The target is a ubiquitin-like domain-containing protein from Paramecium. The site is a mostly helical patch where hydrophobic side chains lie among acidic ones, and the binder is a 63-residue helical miniprotein.

Target sequence: MGSCCSHSENREGNHHGGHEQQRMPRAIGRQQQNGNAIQDVNEQYKIYFDILEQQVSGKGLKRTQAYKSHIDIGQIEKLRTVFWETRVEGKQEIWQILRSIIHEDEETARLLVQEAELKPIKDSLQHVYDKLGQKYDVPIFCINDPIEYSNEKFEDRGLIQNYGNDSVKLTIRSVNLNGKDIVVECKQNQSVVDLKEIISVELQKGHQIQLESMKLFYRGKEMQENYQVGRYNLNKEAIVIAYLKVLQKT

Starting binder: MTERNRKIAEVMLERSKRSPNGFFKLLLVIYLKLAEAGDEKLAKEITKAFERAVAREEEERNQ

Co-folded model of the target and the binder:
């Protein structure tokens, strides 16, 4: 229980754009986007949350859009834990620092941001760059609680399916595989159930693993079985985290 | 830097050595800067943040 709130008034020293990060920009060779680039980390969670773009929740660095939740607080906490523990991009040290900063009051949080040399975009922890230019995007449900819980079940929300037959190769990582990633290929319009089946077949052939269950996560969001893979905007370098329950040892 | 502040920093340092979490080292660095600047009120707040982080880490370890 951390009920102690601390106040401090006066220490600021947020410096945008450190000296070591300044470089001549390479203006040539604007890279072409590969289809459905993810612009907003919150988009992946809209089955769970109604985001109220015209309402603000939180204060200072923890300002976000307000949102309503179709899942209860226990499920939100589980989703938060999954988010923080399945980061595959950036530095784990920075993710751990961000997770910890969110628990602190505004003054302490600002000192930590400054000392870690983090650059919050628009003065918000939702989008942060580290000193090396790596981007860290934190969904709003990890920063603030919902303002309200909805009676509408998330399973009754619609699924928009307009993805084509394009293939994507995915790297599948699991703590159960002892650091040995596997590569599978699926089509954007295949369901997550289909993807799980493809992975199961590959595990059985290469590792002789029989599974009781499998959960797949991408960037902290559990992939839902009734959705098409294309919904998750996976690119050719996507890493999908698998939580495997094994029936028998190999 | 006062002797009291040095002892507090030593406690923080020893705790940060037992954790792979870089957050504890970050708090120590901030504490030392505030103590050197004579900002005892804010340095005390960092000590409180350190204690909260220790409690959270221990709770997570017991899960």

All structures and binding outcomes here are computed, and none comes from an experiment. Each design makes substitutions in the reference, the best binder so far, and is compared with it. The starting binder is the first reference.

## Design 1: E45W

Binder E45, on helix 3, sits near a like charge, the target's D105. What does E45W do?

Prediction: The substitution is expected to weaken binding. No reliable bound arrangement emerges, so contacts cannot explain the loss, but removing the negative charge is apparently not enough.

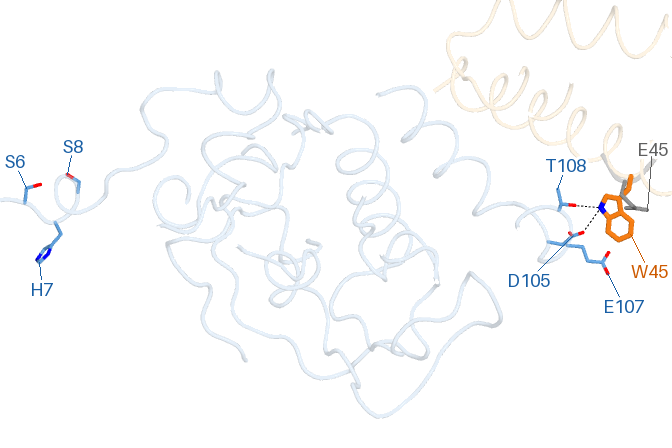
E45W, with the old side chain gray, the new one orange, and target residues including D105, E107 and T108 blue. Throughout, dashed lines are the polar contacts of just the one model drawn; the text follows the consensus of the predictions, so the two can differ.

## Design 2: L27M/A37Y

On binder helix 2, L27 rests against target L112, while A37 has no consistent partner. How does L27M/A37Y fare?

Prediction: Computed binding diminishes sharply, and the binder's placement becomes uncertain. Either altered packing at 27 or added bulk at 37 could be responsible.

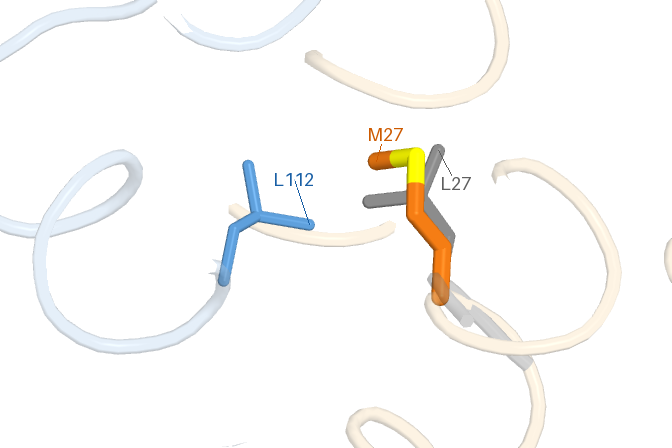
L27M overlaid on the reference pose, beside target L112.

## Design 3: G22M

G22, on binder helix 2, only grazes the target's E93 and Q96. What follows from G22M?

Prediction: Methionine is predicted to weaken binding. The complex is poorly defined, perhaps because a long side chain lacks room here.

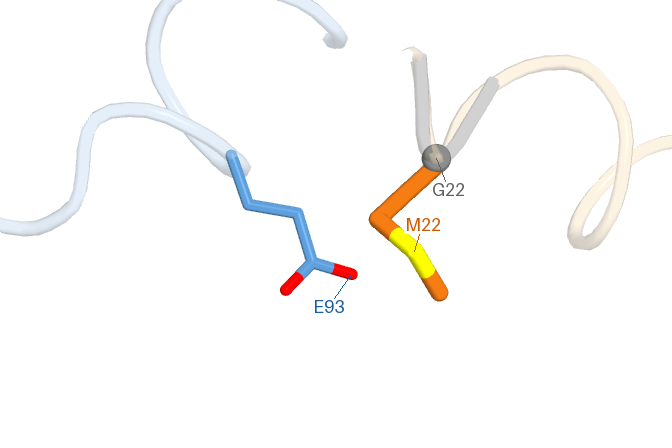
G22M overlaid on the reference pose, near target E93.

## Design 4: I30T/L42K

Binder I30, on helix 2, touches target L111, L112 and E115, and binder L42, on helix 3, meets target E107. What is the effect of I30T/L42K?

Prediction: The pair diminishes modelled binding and leaves no dependable pose. Threonine may give up useful hydrophobic contact, though this design cannot separate the two substitutions.

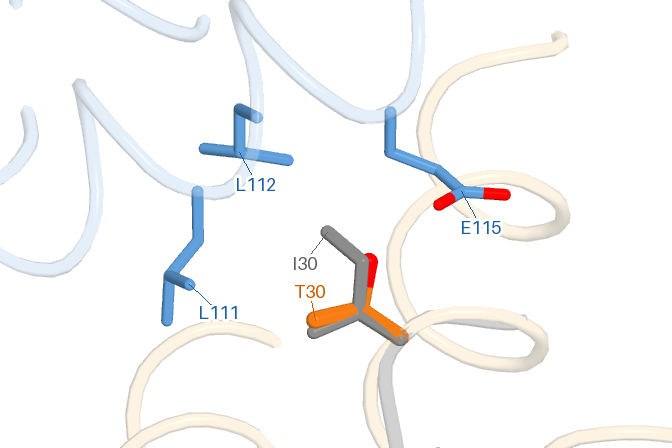
I30T overlaid on the reference pose, with target L111, L112 and E115.

## Design 5: F23N

The ring of F23, on binder helix 2, lies against target S100 and L112. How does F23N compare?

Prediction: Binding is predicted to weaken greatly, with no clear docking position. A small polar amide probably cannot replace the ring's broad nonpolar surface.

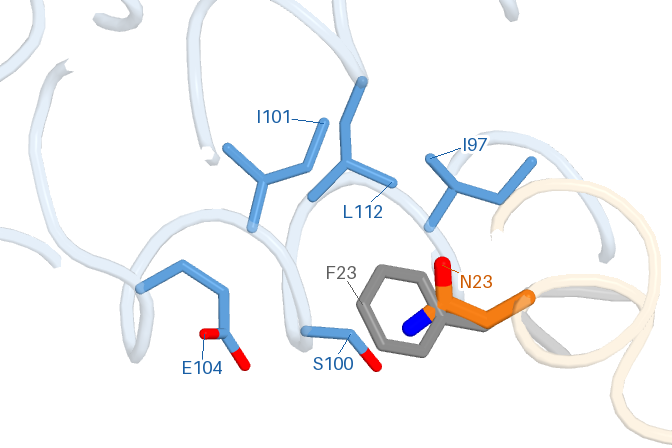
F23N overlaid on the reference pose, among target I97, S100, I101, E104 and L112.

## Design 6: K33M

K33, on binder helix 2, forms a salt bridge with target E115. What happens with K33M?

Prediction: Expected binding diminishes steeply, and the pose is unresolved. Methionine keeps much of lysine's length but has no charge, which suggests that the salt bridge matters.

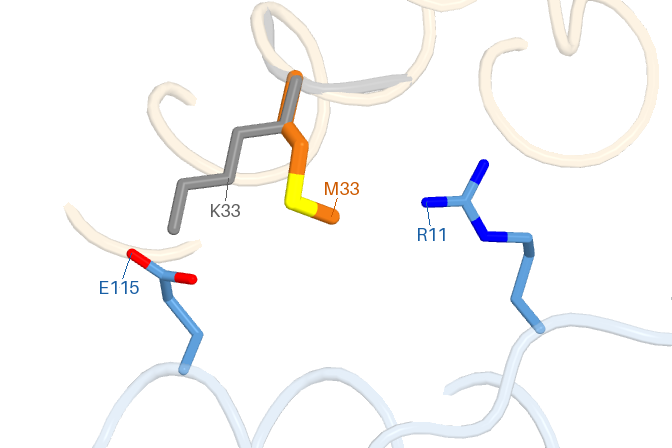
K33M overlaid on the reference pose, with target R11 and E115.

## Design 7: G22A

Binder G22 still just brushes target E93 and Q96. What does G22A do?

Prediction: Alanine is predicted to strengthen binding greatly, and this becomes the reference. A22 nestles against target E93 and I97, with a backbone hydrogen bond to target Q96. Binder K33 gains packing against target E115, while binder I30 loses touch with target L111.

A methyl group seems to fill a space too tight for methionine. Alanine also favors a helix more than glycine does, which may steady this segment.

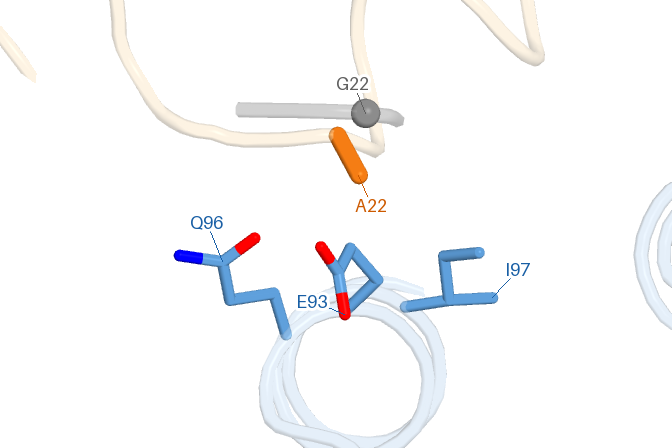
G22A with target E93, Q96 and I97.

## Design 8: F23M/R52K

Binder F23 now touches target S100, E104 and L112, and R52, on binder helix 3, forms a salt bridge with that same E104. How does F23M/R52K fare?

Prediction: Modelled binding weakens markedly. Both new residues keep the old partners, but binder A22 loses its hydrogen bond to target Q96, and binder K33 its packing against target E115. Side-chain shape may help seat the whole binder, though neither substitution can be singled out.

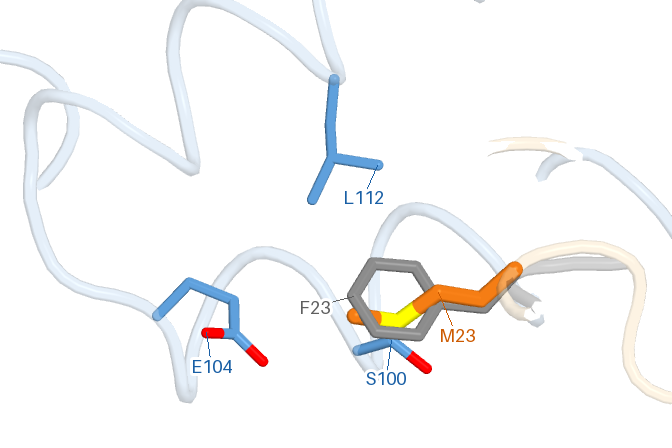
F23M with target S100, E104 and L112, the reference overlaid on the new pose.

## Design 9: F23L/I30W

Binder F23 contacts target S100, E104 and L112, while binder I30 contacts target L112 and E115. What comes of F23L/I30W?

Prediction: Together they are expected to diminish binding severely, and no trustworthy pose remains. Leucine may underfill one spot, tryptophan may crowd the other, or both.

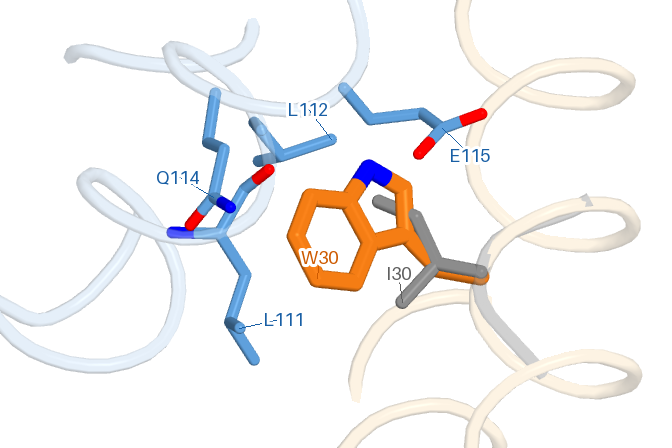
I30W overlaid on the reference pose, with target L111, L112, Q114 and E115.

## Design 10: R56W

R56, on binder helix 3, leans on target H103 and forms a salt bridge with target E104. What about R56W?

Prediction: Tryptophan greatly weakens computed binding and leaves the placement in doubt. A rigid, neutral ring probably suits this acidic neighborhood less than a flexible, positive side chain.

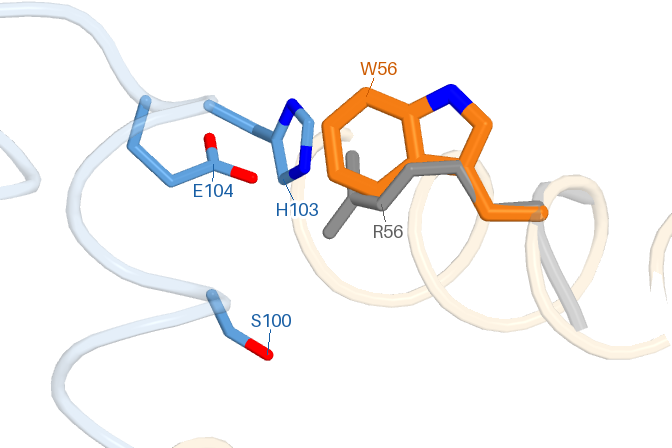
R56W overlaid on the reference pose, near target S100, H103 and E104.

## Design 11: L42R

Binder L42 lays a nonpolar side chain against target E107. What does L42R change?

Prediction: Arginine is predicted to boost binding greatly, and it joins G22A in the reference. R42 makes a salt bridge with target E107, so complementary charge is the likely reason. Elsewhere, binder P20 gains a backbone hydrogen bond to target Q96, and binder L27 loses contact with target L112.

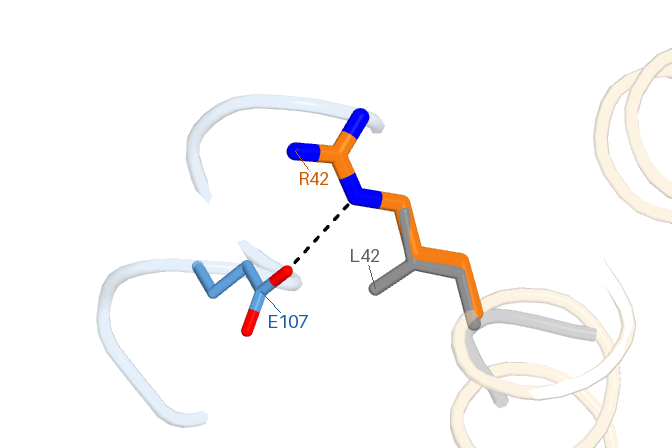
L42R beside target E107.

## Design 12: R42H/R52H

Binder R42 and R52 form salt bridges with target E107 and E104, respectively. How does R42H/R52H compare?

Prediction: Expected binding weakens sharply. H42 touches and hydrogen-bonds to target E107, but H52 hardly reaches target H103 and E104. Histidine is shorter and mostly uncharged, and losing both salt bridges plausibly explains the drop.

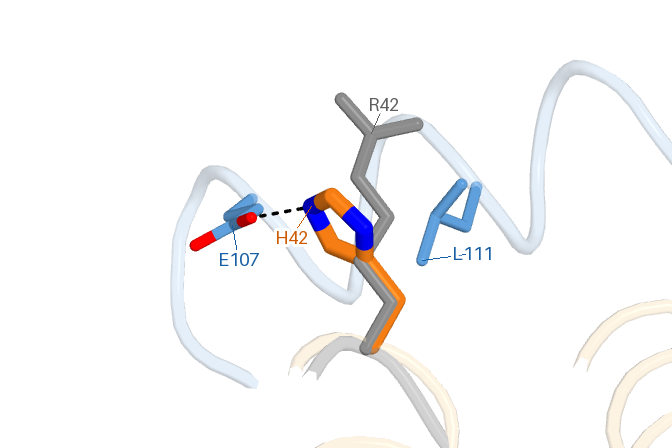
R42H with target E107 and L111, the reference overlaid on the new pose.

## Design 13: A22S/I30L

Binder A22 meets target E93, Q96 and I97, and binder I30 meets target L112 and E115. What is the effect of A22S/I30L?

Prediction: Modelled binding is essentially unchanged, so the reference stays. S22 keeps alanine's contacts and adds a hydrogen bond to target Q96. L30 keeps isoleucine's and, along with binder R42, reaches target L111. Similar sizes appear to be tolerated, but the extra contacts bring no evident gain.

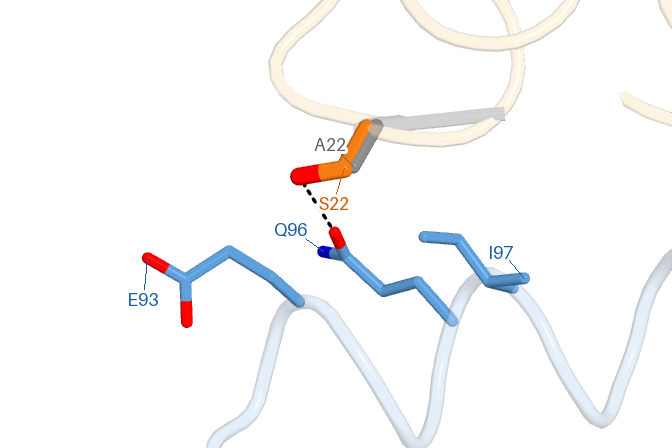
A22S with target E93, Q96 and I97.

## Design 14: I30T

Binder I30 sits against target L112 and E115. What does I30T do alone?

Prediction: It is predicted to diminish binding heavily, with no well-defined complex. Since leucine was tolerated alongside A22S, this position probably needs a medium-sized hydrophobic side chain.

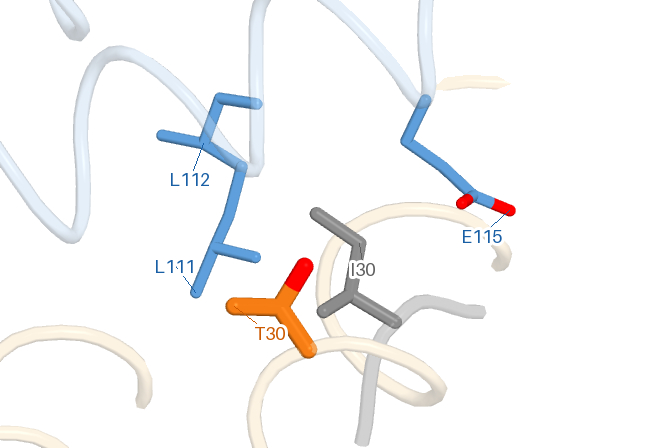
I30T with target L111, L112 and E115.

## Design 15: K41R/E45K

On binder helix 3, K41 has no regular partner, and E45 remains near the target's negative D105. How does K41R/E45K fare?

Prediction: The pair strengthens computed binding and is carried forward. R41 forms a salt bridge with target E107, and K45 bridges to both D105 and E107, also packing against the latter. Binder R42 trades its salt bridge for packing against target E107 and L111, and binder R56 loses its bridge to target E104.

Turning repulsion into attraction at 45, which tryptophan could not do, is a plausible reason, but the credit cannot be divided between the substitutions.

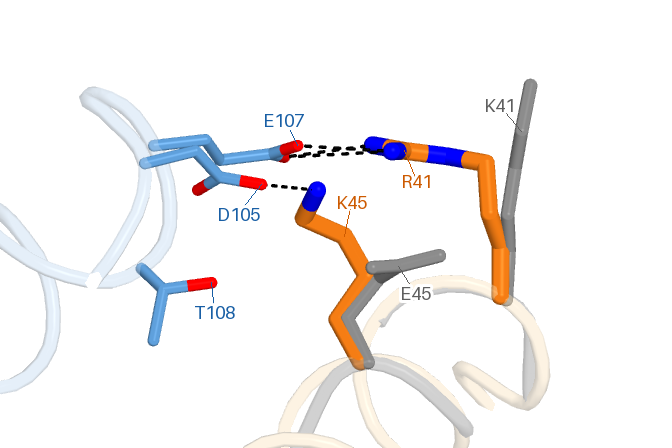
K41R/E45K with target D105, E107 and T108, the previous reference overlaid on the new pose.

## What the target wants

The best design overall is design 15, carrying G22A/K41R/L42R/E45K. It is predicted to bind far more strongly than the start, with a confidently modelled interface.

Final binder: MTERNRKIAEVMLERSKRSPNAFFKLLLVIYLKLAEAGDERRAKKITKAFERAVAREEEERNQ

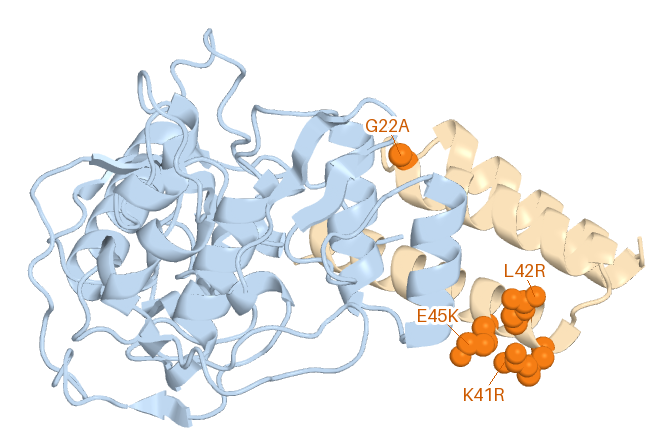
The final complex, with the target pale blue, the binder pale orange, and side chains that differ from the start as orange spheres.

On binder helix 2, the predictions favor a close hydrophobic fit around target I97 and L112. That means a small residue such as alanine at 22, phenylalanine at 23, and isoleucine or perhaps leucine at 30. Binder L26 and V29 also pack here, though neither is varied, and a positive charge at 33 pairs with target E115.

On binder helix 3, they favor long, positive side chains: R41, R42 and K45 around target D105 and E107, and R52 and R56 by target H103 and E104.

They argue against a long side chain at 22, small polar residues at 23 or 30, losing the charge at 33, tryptophan at 45 or 56, and histidines at 42 and 52 together.